# Nanobody design against a DUF6968 domain-containing protein

Target, a DUF6968 domain-containing protein from Alphaproteobacteria: MDDRFVIRRTFNVDGQKVGCRFSRPKAEGQSYFCRYEIEWPEGTSSRRVGGVDEVQALLLAMQTAHTDLLIAREHDGRQVTFDNRQSLGLPVANALRDWDPDNTF

Starting nanobody (VHH), numbered sequentially along the chain: QVQLQESGGGLVQAGGSLRLSCAASGTIYDEDLLGWYRQAPGKEREFVATITGDGRTHYADSVKGRFTISRDNAKNTVYLQMNSLKPEDTAVYYCAVIKRGRFFGEYWGQGTQVTVSS

Co-folded model of the target and the binder:
């Protein structure tokens, strides 16, 4: 897979740096797909997220990556921060706002 | 698209129990998050419980030890067993699915009323 990763943020997970990167969205048929990867200490996860255009595909990929990080915090009990903050600065799904109460996004 | 239908709500006396069910139409994958939320009159909708595809659960502090979320993958159904009900549990309860696969999405049921009388 030859994805061009163009956007990156580094999180702290249990005292370790964990990179999260997003590809340039690419058209596939009538949809656009953005790949995101989270470089967990136990192995990199990789997922493609679709949208109706480049903007939506990127935003939804960011929202999906944010959901993964919040699940790691709430279900797996991991300490997840960005720049020493609990808010991770990514779009949050309405159903998950209780897990990111300081999100002004 | 996922369509959700809650059932099992009703009127119950304090200390009683109810079991809510949420039947999902459409495909639910292991990466999807299923949950129960509630909204009391005059309040914002709040998180109650969630379950991952592999069975890991998380609860709001106000319901820990009293409520149990579970799922039956064969029936494509999620449940909320509510024990030791209190009047402050009175609310409309909503089932929700957060799809996390190729297309991220949030899908909500229409809600079922739970009323706990003192």
């Amino acid at each position: 897979m030859d994805d061009r990763f163009v956007i990156r943020r580094t999180f702290n997970v249990d005292g370790q740096k964990v990179g999260c990167r997003f590809s340039r969205p690419k058209a596939e048929g009538q949809s656009y797909f953005c790949r995101y990867e989270i470089e967990w200490p136990e192995g990199t996860s990789s997922r493609r997220v679709g949208g109706v255009d480049e903007v939506q595909a990127l935003l939804l990929a960011m929202q999906t990556a944010h959901t993964d990080l919040l699940i790691a915090r709430e279900h797996d009990g991991r300490q997840v921060t960005f720049d020493n903050r609990q808010s991770l600065g990514l779009p949050v799904a309405n159903a998950l706002r209780d897990w990111d109460p300081d999100n002004t996004f | 698209q996922v369509q959700l239908q809650e059932s099992g709500g009703g009127l119950v006396q304090a200390g009683g129990s109810l079991r809510l069910s949420c039947a999902a139409s459409g495909t639910i994958y292991d990466e999807d998050l299923l949950g129960w939320y509630r909204q009391a009159p005059g309040k914002e909708r709040e998180f109650v419980a969630t379950i991952t595809g592999d069975g890991r659960t998380h609860y709001a502090d106000s319901v820990k030890g009293r409520f149990t979320i579970s799922r039956d993958n064969a029936k494509n159904t999620v449940y909320l067993q509510m024990n030791s009900l209190k009047p402050e549990d009175t609310a409309v309860y909503y089932c929700a699915v957060i799809k996390r696969g190729r297309f991220f999405g949030e899908y909500w049921g229409q809600g079922t009323q739970v009323t706990v009388s003192s």

All structures and binding outcomes here are computed predictions, not measurements.

## 1. R56L

Predicted status of R56L: affinity falls sharply from that of the parent, the best design so far. In CDR2, R56 forms a salt bridge with target D76 and hydrogen-bonds to target H75 through its backbone. With leucine, no reliable binding pose emerges. Leucine cannot pair with an aspartate, so the missing positive charge is the likely cause. R56 stays.

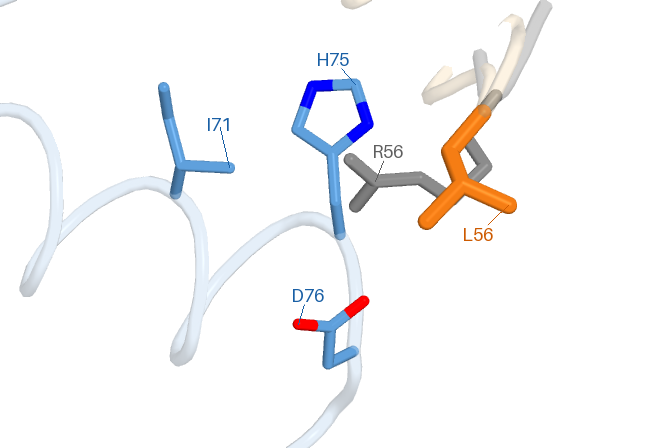
R56L near target I71, H75 and D76, with the old side chain gray, the new one orange and target residues blue. Only one of the repeated predictions is pictured each time, with dashes for its possible hydrogen bonds; the discussion ignores those that don't recur across predictions.

## 2. G101A

As modelled, G101A is a non-event for binding. G101 in CDR3 only grazes target R47, R48 and V49, and alanine brushes just the arginines. Elsewhere, binder E31 gains a salt bridge to target R47, while binder R56 loses its backbone bond to target H75. The extra methyl appears to have little to rest against, and it is not kept.

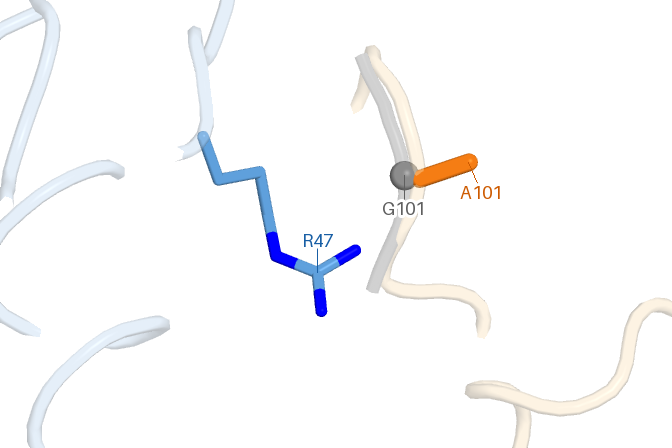
G101A with target R47.

## 3. G101D

Judged against the parent, G101D confers no real change in predicted binding. An acid near target R47 and R48 could in principle form a salt bridge, but the aspartate only skims them, much as glycine does. Nearby opposite charges do not guarantee a pairing. The parent is unchanged.

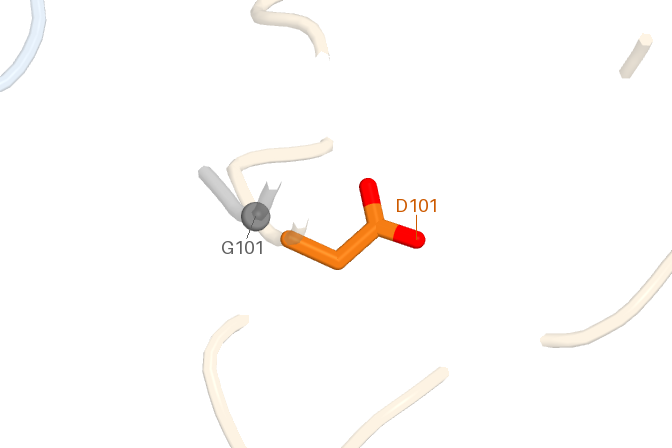
G101D, with no target residue close enough to be drawn.

## 4. F103L

For F103L, the computed call on binding is unfavorable. F103 in CDR3 lies against target F33 and G50, where a glycine's lack of a side chain lets a flat ring approach the strand closely. Leucine makes no lasting contact. It is still hydrophobic, but probably lacks the reach and flat face this patch needs. F103 stays.

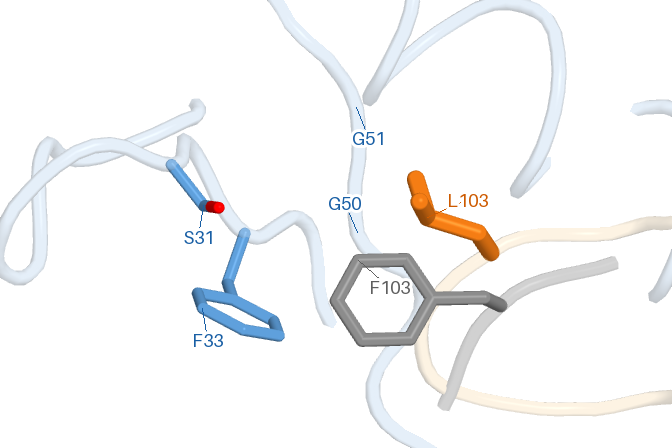
F103L with target S31, F33, G50 and G51.

## 5. F103K

F103K is predicted to be unfavorable for binding. Like leucine, lysine fails to hold the ring's contacts with target F33 and G50. Other contacts shift too: binder F47 lets go of target D98, and binder R100 loses its backbone bond to target R47. Binder L33 and F104 newly touch target L96 and Q56, respectively. A flexible, charged chain seems a poor substitute for a ring, and it is dropped.

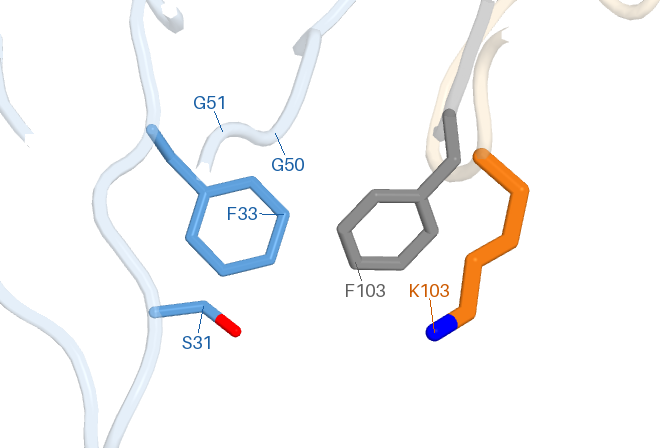
F103K with target S31, F33, G50 and G51.

## 6. T52I

With T52I, binding is expected to increase relative to the parent. T52 in CDR2 rests against target H75. Isoleucine keeps that contact and also reaches target I71. Both side chains are β-branched, but isoleucine is longer and wholly nonpolar, so better hydrophobic contact with this helix plausibly explains the gain. It comes despite the loss of the backbone bond from binder R56 to target H75. This variant becomes the parent.

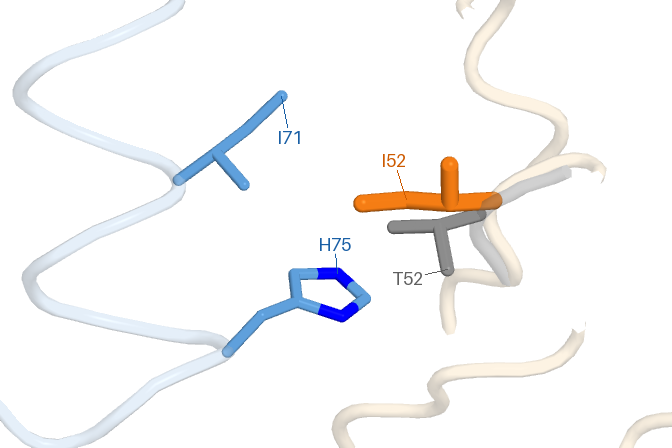
T52I with target I71 and H75.

## 7. T50N

Predicted status of T50N: affinity is diminished versus the parent. T50 in CDR2 hydrogen-bonds to target H75 and sits against target W99, and asparagine does the same. Nearby, binder L33 loses touch with target W99, while binder R56 settles against target H75. The contacts at position 50 do not explain the loss, though the larger amide may disturb the fit around the tryptophan. T50 stays.

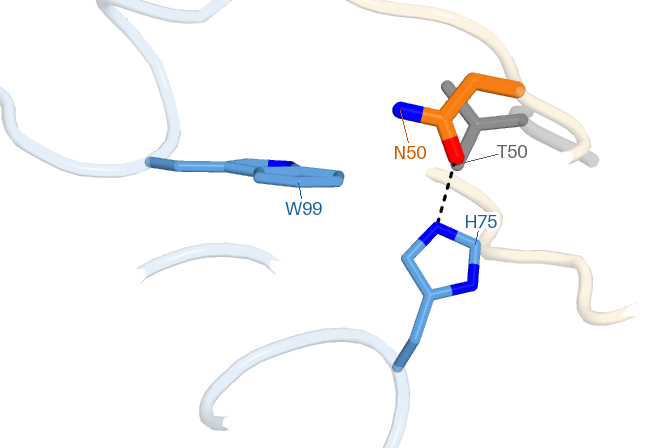
T50N with target H75 and W99.

## 8. R100K

In the model, R100K makes little difference to binding. R100 in CDR3 forms a salt bridge with target D68 and lies along target T67 and I71, close to the like-charged target R47. Lysine keeps the salt bridge and the T67 contact but misses I71, and binder E31 gains a salt bridge to target R47. Either long, basic side chain seems to serve. The parent keeps arginine.

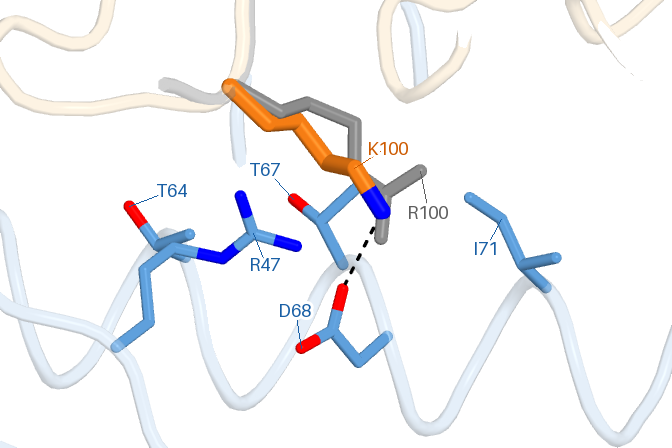
R100K with target R47, T64, T67, D68 and I71.

## 9. F103W

Judged against the parent, F103W confers improved predicted binding. Tryptophan preserves phenylalanine's contacts with target F33 and G50 and extends to target S31. Together with the leucine and lysine results, this suggests that the exposed strands reward a broad aromatic face. The variant, now T52I/F103W, becomes the parent.

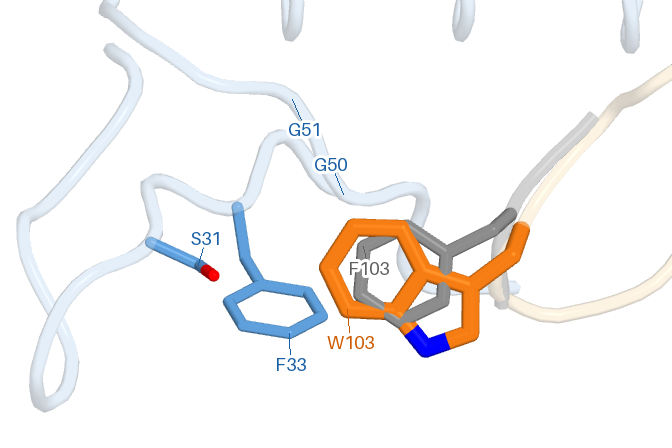
F103W with target S31, F33, G50 and G51.

## 10. R100S

For R100S, the computed call on binding is strongly unfavorable. The variant has no dependable pose on the target. Serine is too short and too neutral to reproduce arginine's salt bridge to target D68 or its contacts along T67 and I71. Since lysine is tolerated, length and positive charge probably matter more than the guanidinium group itself. R100 stays.

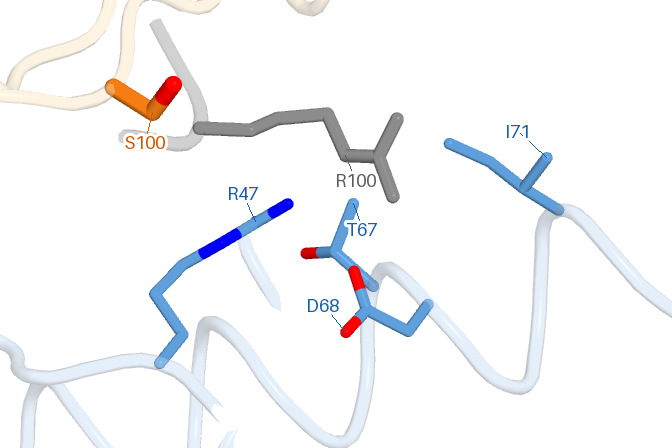
R100S laid onto the earlier design's pose, with target R47, T67, D68 and I71.

## 11. H58F

H58F is predicted to be unfavorable for binding. H58 in CDR2 hydrogen-bonds to the side chain and backbone of target E74 and nestles against target E74, H75 and W99. Phenylalanine touches the same residues but cannot hydrogen-bond. A bulkier, nonpolar ring may be an awkward neighbor for the glutamate. The mutation is not kept.

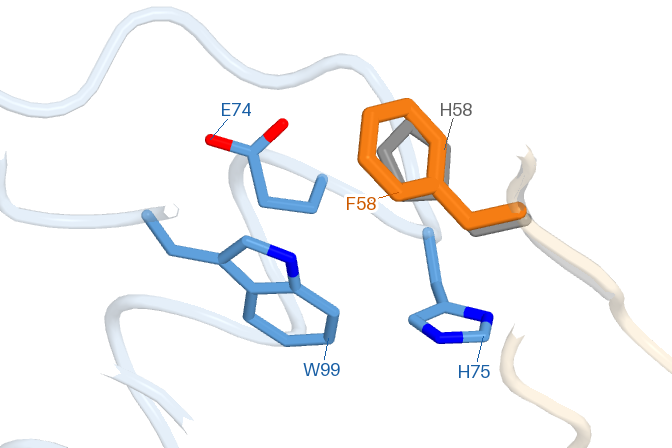
H58F with target E74, H75 and W99.

## 12. F104R

With F104R, binding is expected to decrease steeply relative to the parent. F104 in CDR3 rests on target Q63, T64 and A93, and arginine loses the A93 contact without finding a salt bridge. Elsewhere, binder I52 parts from target H75, binder R56 regains its backbone bond to that histidine, and binder E106 touches target A95. Placing a charge on this uncharged patch is probably costly. F104 stays.

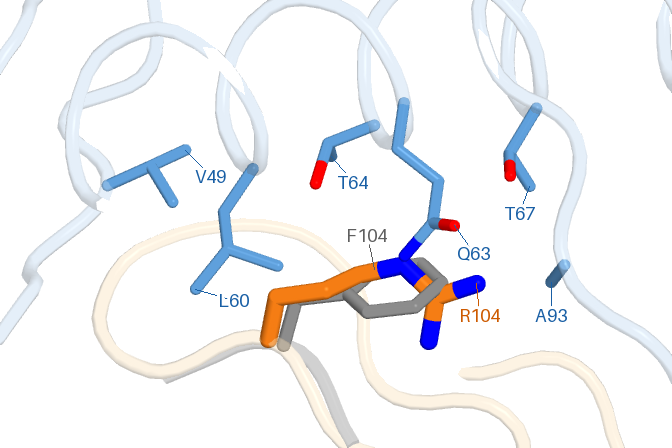
F104R with target V49, L60, Q63, T64, T67 and A93.

## 13. G101F

Predicted status of G101F: affinity remains near the parent's. Glycine brushes the target strand from R47 to V49, whereas phenylalanine finds no consistent contact. Binder I52 loses touch with target H75 and binder R100 loses its backbone bond to target R47, at no evident cost. Small, acidic and aromatic replacements all behave alike here, suggesting that this side chain contributes little. G101 stays.

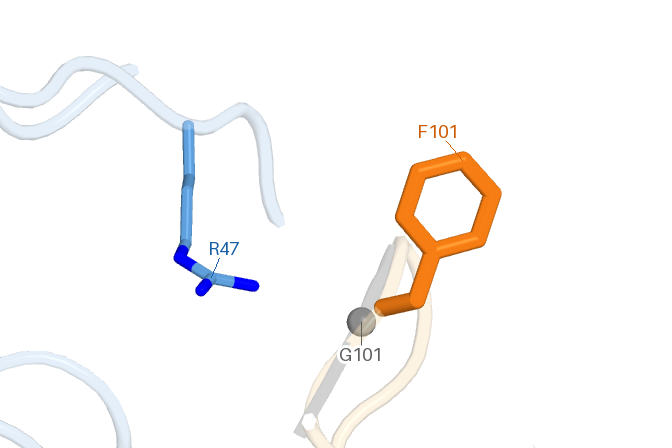
G101F with target R47.

## 14. E106I

As modelled, E106I is a large loss for binding. E106 in CDR3 lies against target A93 and N94 and hydrogen-bonds to the backbone of target N94 and A95, where a short helix begins. Isoleucine touches A93 and A95 but forms no hydrogen bond, and binder I52 also slips off target H75. The exposed backbone probably needs a polar partner. E106 stays.

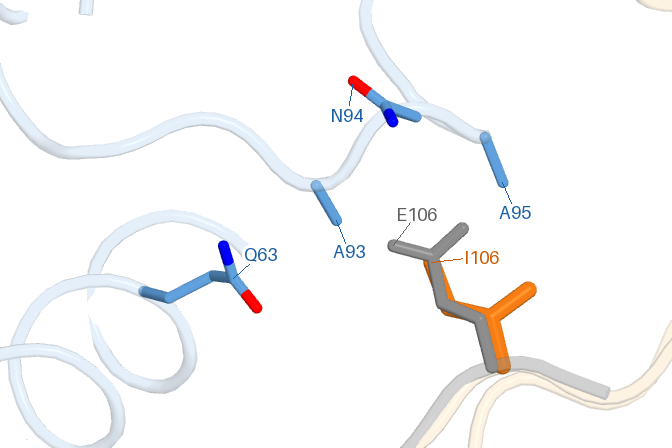
E106I with target Q63, A93, N94 and A95.

## 15. G55D

Judged against the parent, G55D confers improved predicted binding. Neither glycine nor aspartate at this CDR2 position makes sustained contact with the target, so the contacts do not explain the gain. An effect on the loop's shape next to binder R56, or on overall charge, is possible but unconfirmed. The variant, now T52I/G55D/F103W, becomes the parent.

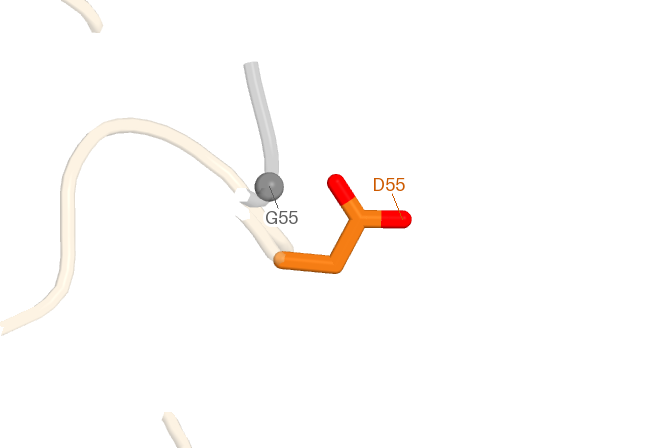
G55D, with no target residue close enough to be drawn.

## 16. T50V

For T50V, the computed call on binding is strongly unfavorable. Valine has nearly the shape of threonine and still touches target W99, but it lacks the hydroxyl that bonds to target H75. The histidine's other partners change as well: binder I52 and H58 lose contact, binder R56 moves against it, and binder T57 bonds to it through the backbone. The hydroxyl appears to organize this site, although the asparagine result shows that a hydrogen bond alone is not enough. T50 stays.

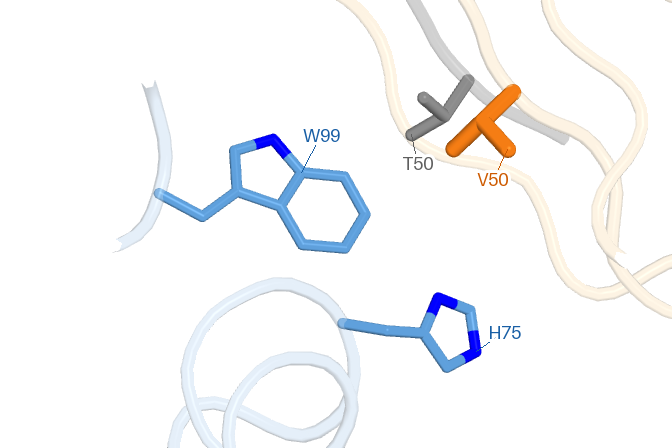
T50V with target H75 and W99.

## 17. H58N

H58N is predicted to be roughly neutral for binding. Asparagine stays against target E74 and H75 but gives up histidine's hydrogen bonds to E74 and its contact with target W99. Those bonds therefore look dispensable, and their absence alone cannot account for H58F. The bulk or nonpolar character of phenylalanine is the likelier problem. The parent keeps histidine.

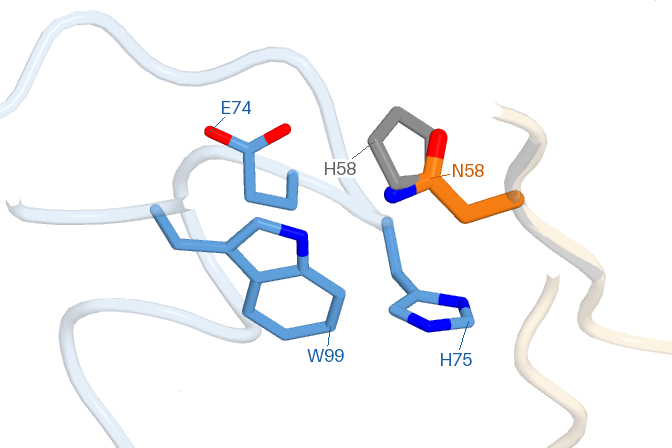
H58N with target E74, H75 and W99.

## 18. E106Q

With E106Q, binding is expected to stay about level with the parent. Glutamine reproduces glutamate's contacts with target A93 and N94 and its hydrogen bonds to the backbone of N94 and A95. Set beside E106I, this suggests that the site needs a hydrogen-bond acceptor of suitable length, with or without a negative charge. The parent is unchanged.

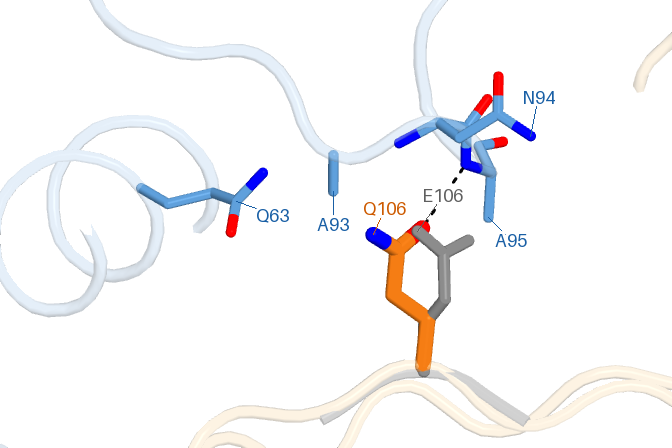
E106Q with target Q63, A93, N94 and A95.

## The resulting design

The best design overall is T52I/G55D/F103W. It is predicted to bind far better than the starting nanobody, and its interface is modelled with confidence.

Final sequence: QVQLQESGGGLVQAGGSLRLSCAASGTIYDEDLLGWYRQAPGKEREFVATIIGDDRTHYADSVKGRFTISRDNAKNTVYLQMNSLKPEDTAVYYCAVIKRGRWFGEYWGQGTQVTVSS

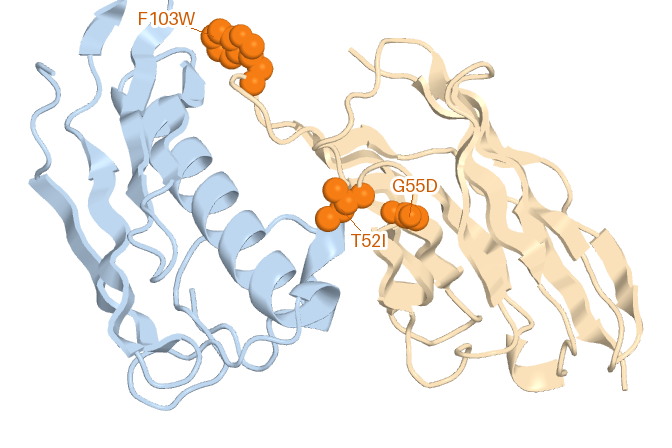
The whole final complex, with the target pale blue, the binder pale orange and side chains that differ from the start as orange spheres.

## What the target wants from a binder

Along the target helix from T67 to D76, the predictions favor positive charges opposite the aspartates: binder R56 for D76, and arginine or lysine at binder position 100 for D68. Around target H75, they favor threonine at binder position 50, isoleucine at 52, which also reaches target I71, and a compact polar residue such as histidine or asparagine at 58.

In CDR3, the predictions favor an aromatic at 103 over target F33 and G50, with tryptophan the best tried, and phenylalanine at 104 against target Q63, T64 and A93. Binder position 106 needs an acceptor, glutamate or glutamine, for the backbone of target N94 and A95. Position 101 accepts varied side chains without benefit, while aspartate at 55 helps for reasons the contacts do not reveal.

Other interface residues go untested. Binder L33, Y37, F47, I98 and W108 meet the target's short helix from A95 to W99, and binder R102 forms a backbone hydrogen bond with target G50.

The predictions most strongly disfavor removing the positive charge at binder position 56 or 100, placing a nonpolar side chain at 50 or 106, and putting arginine at 104. Asparagine at 50, phenylalanine at 58, and leucine or lysine at 103 are also expected to weaken binding.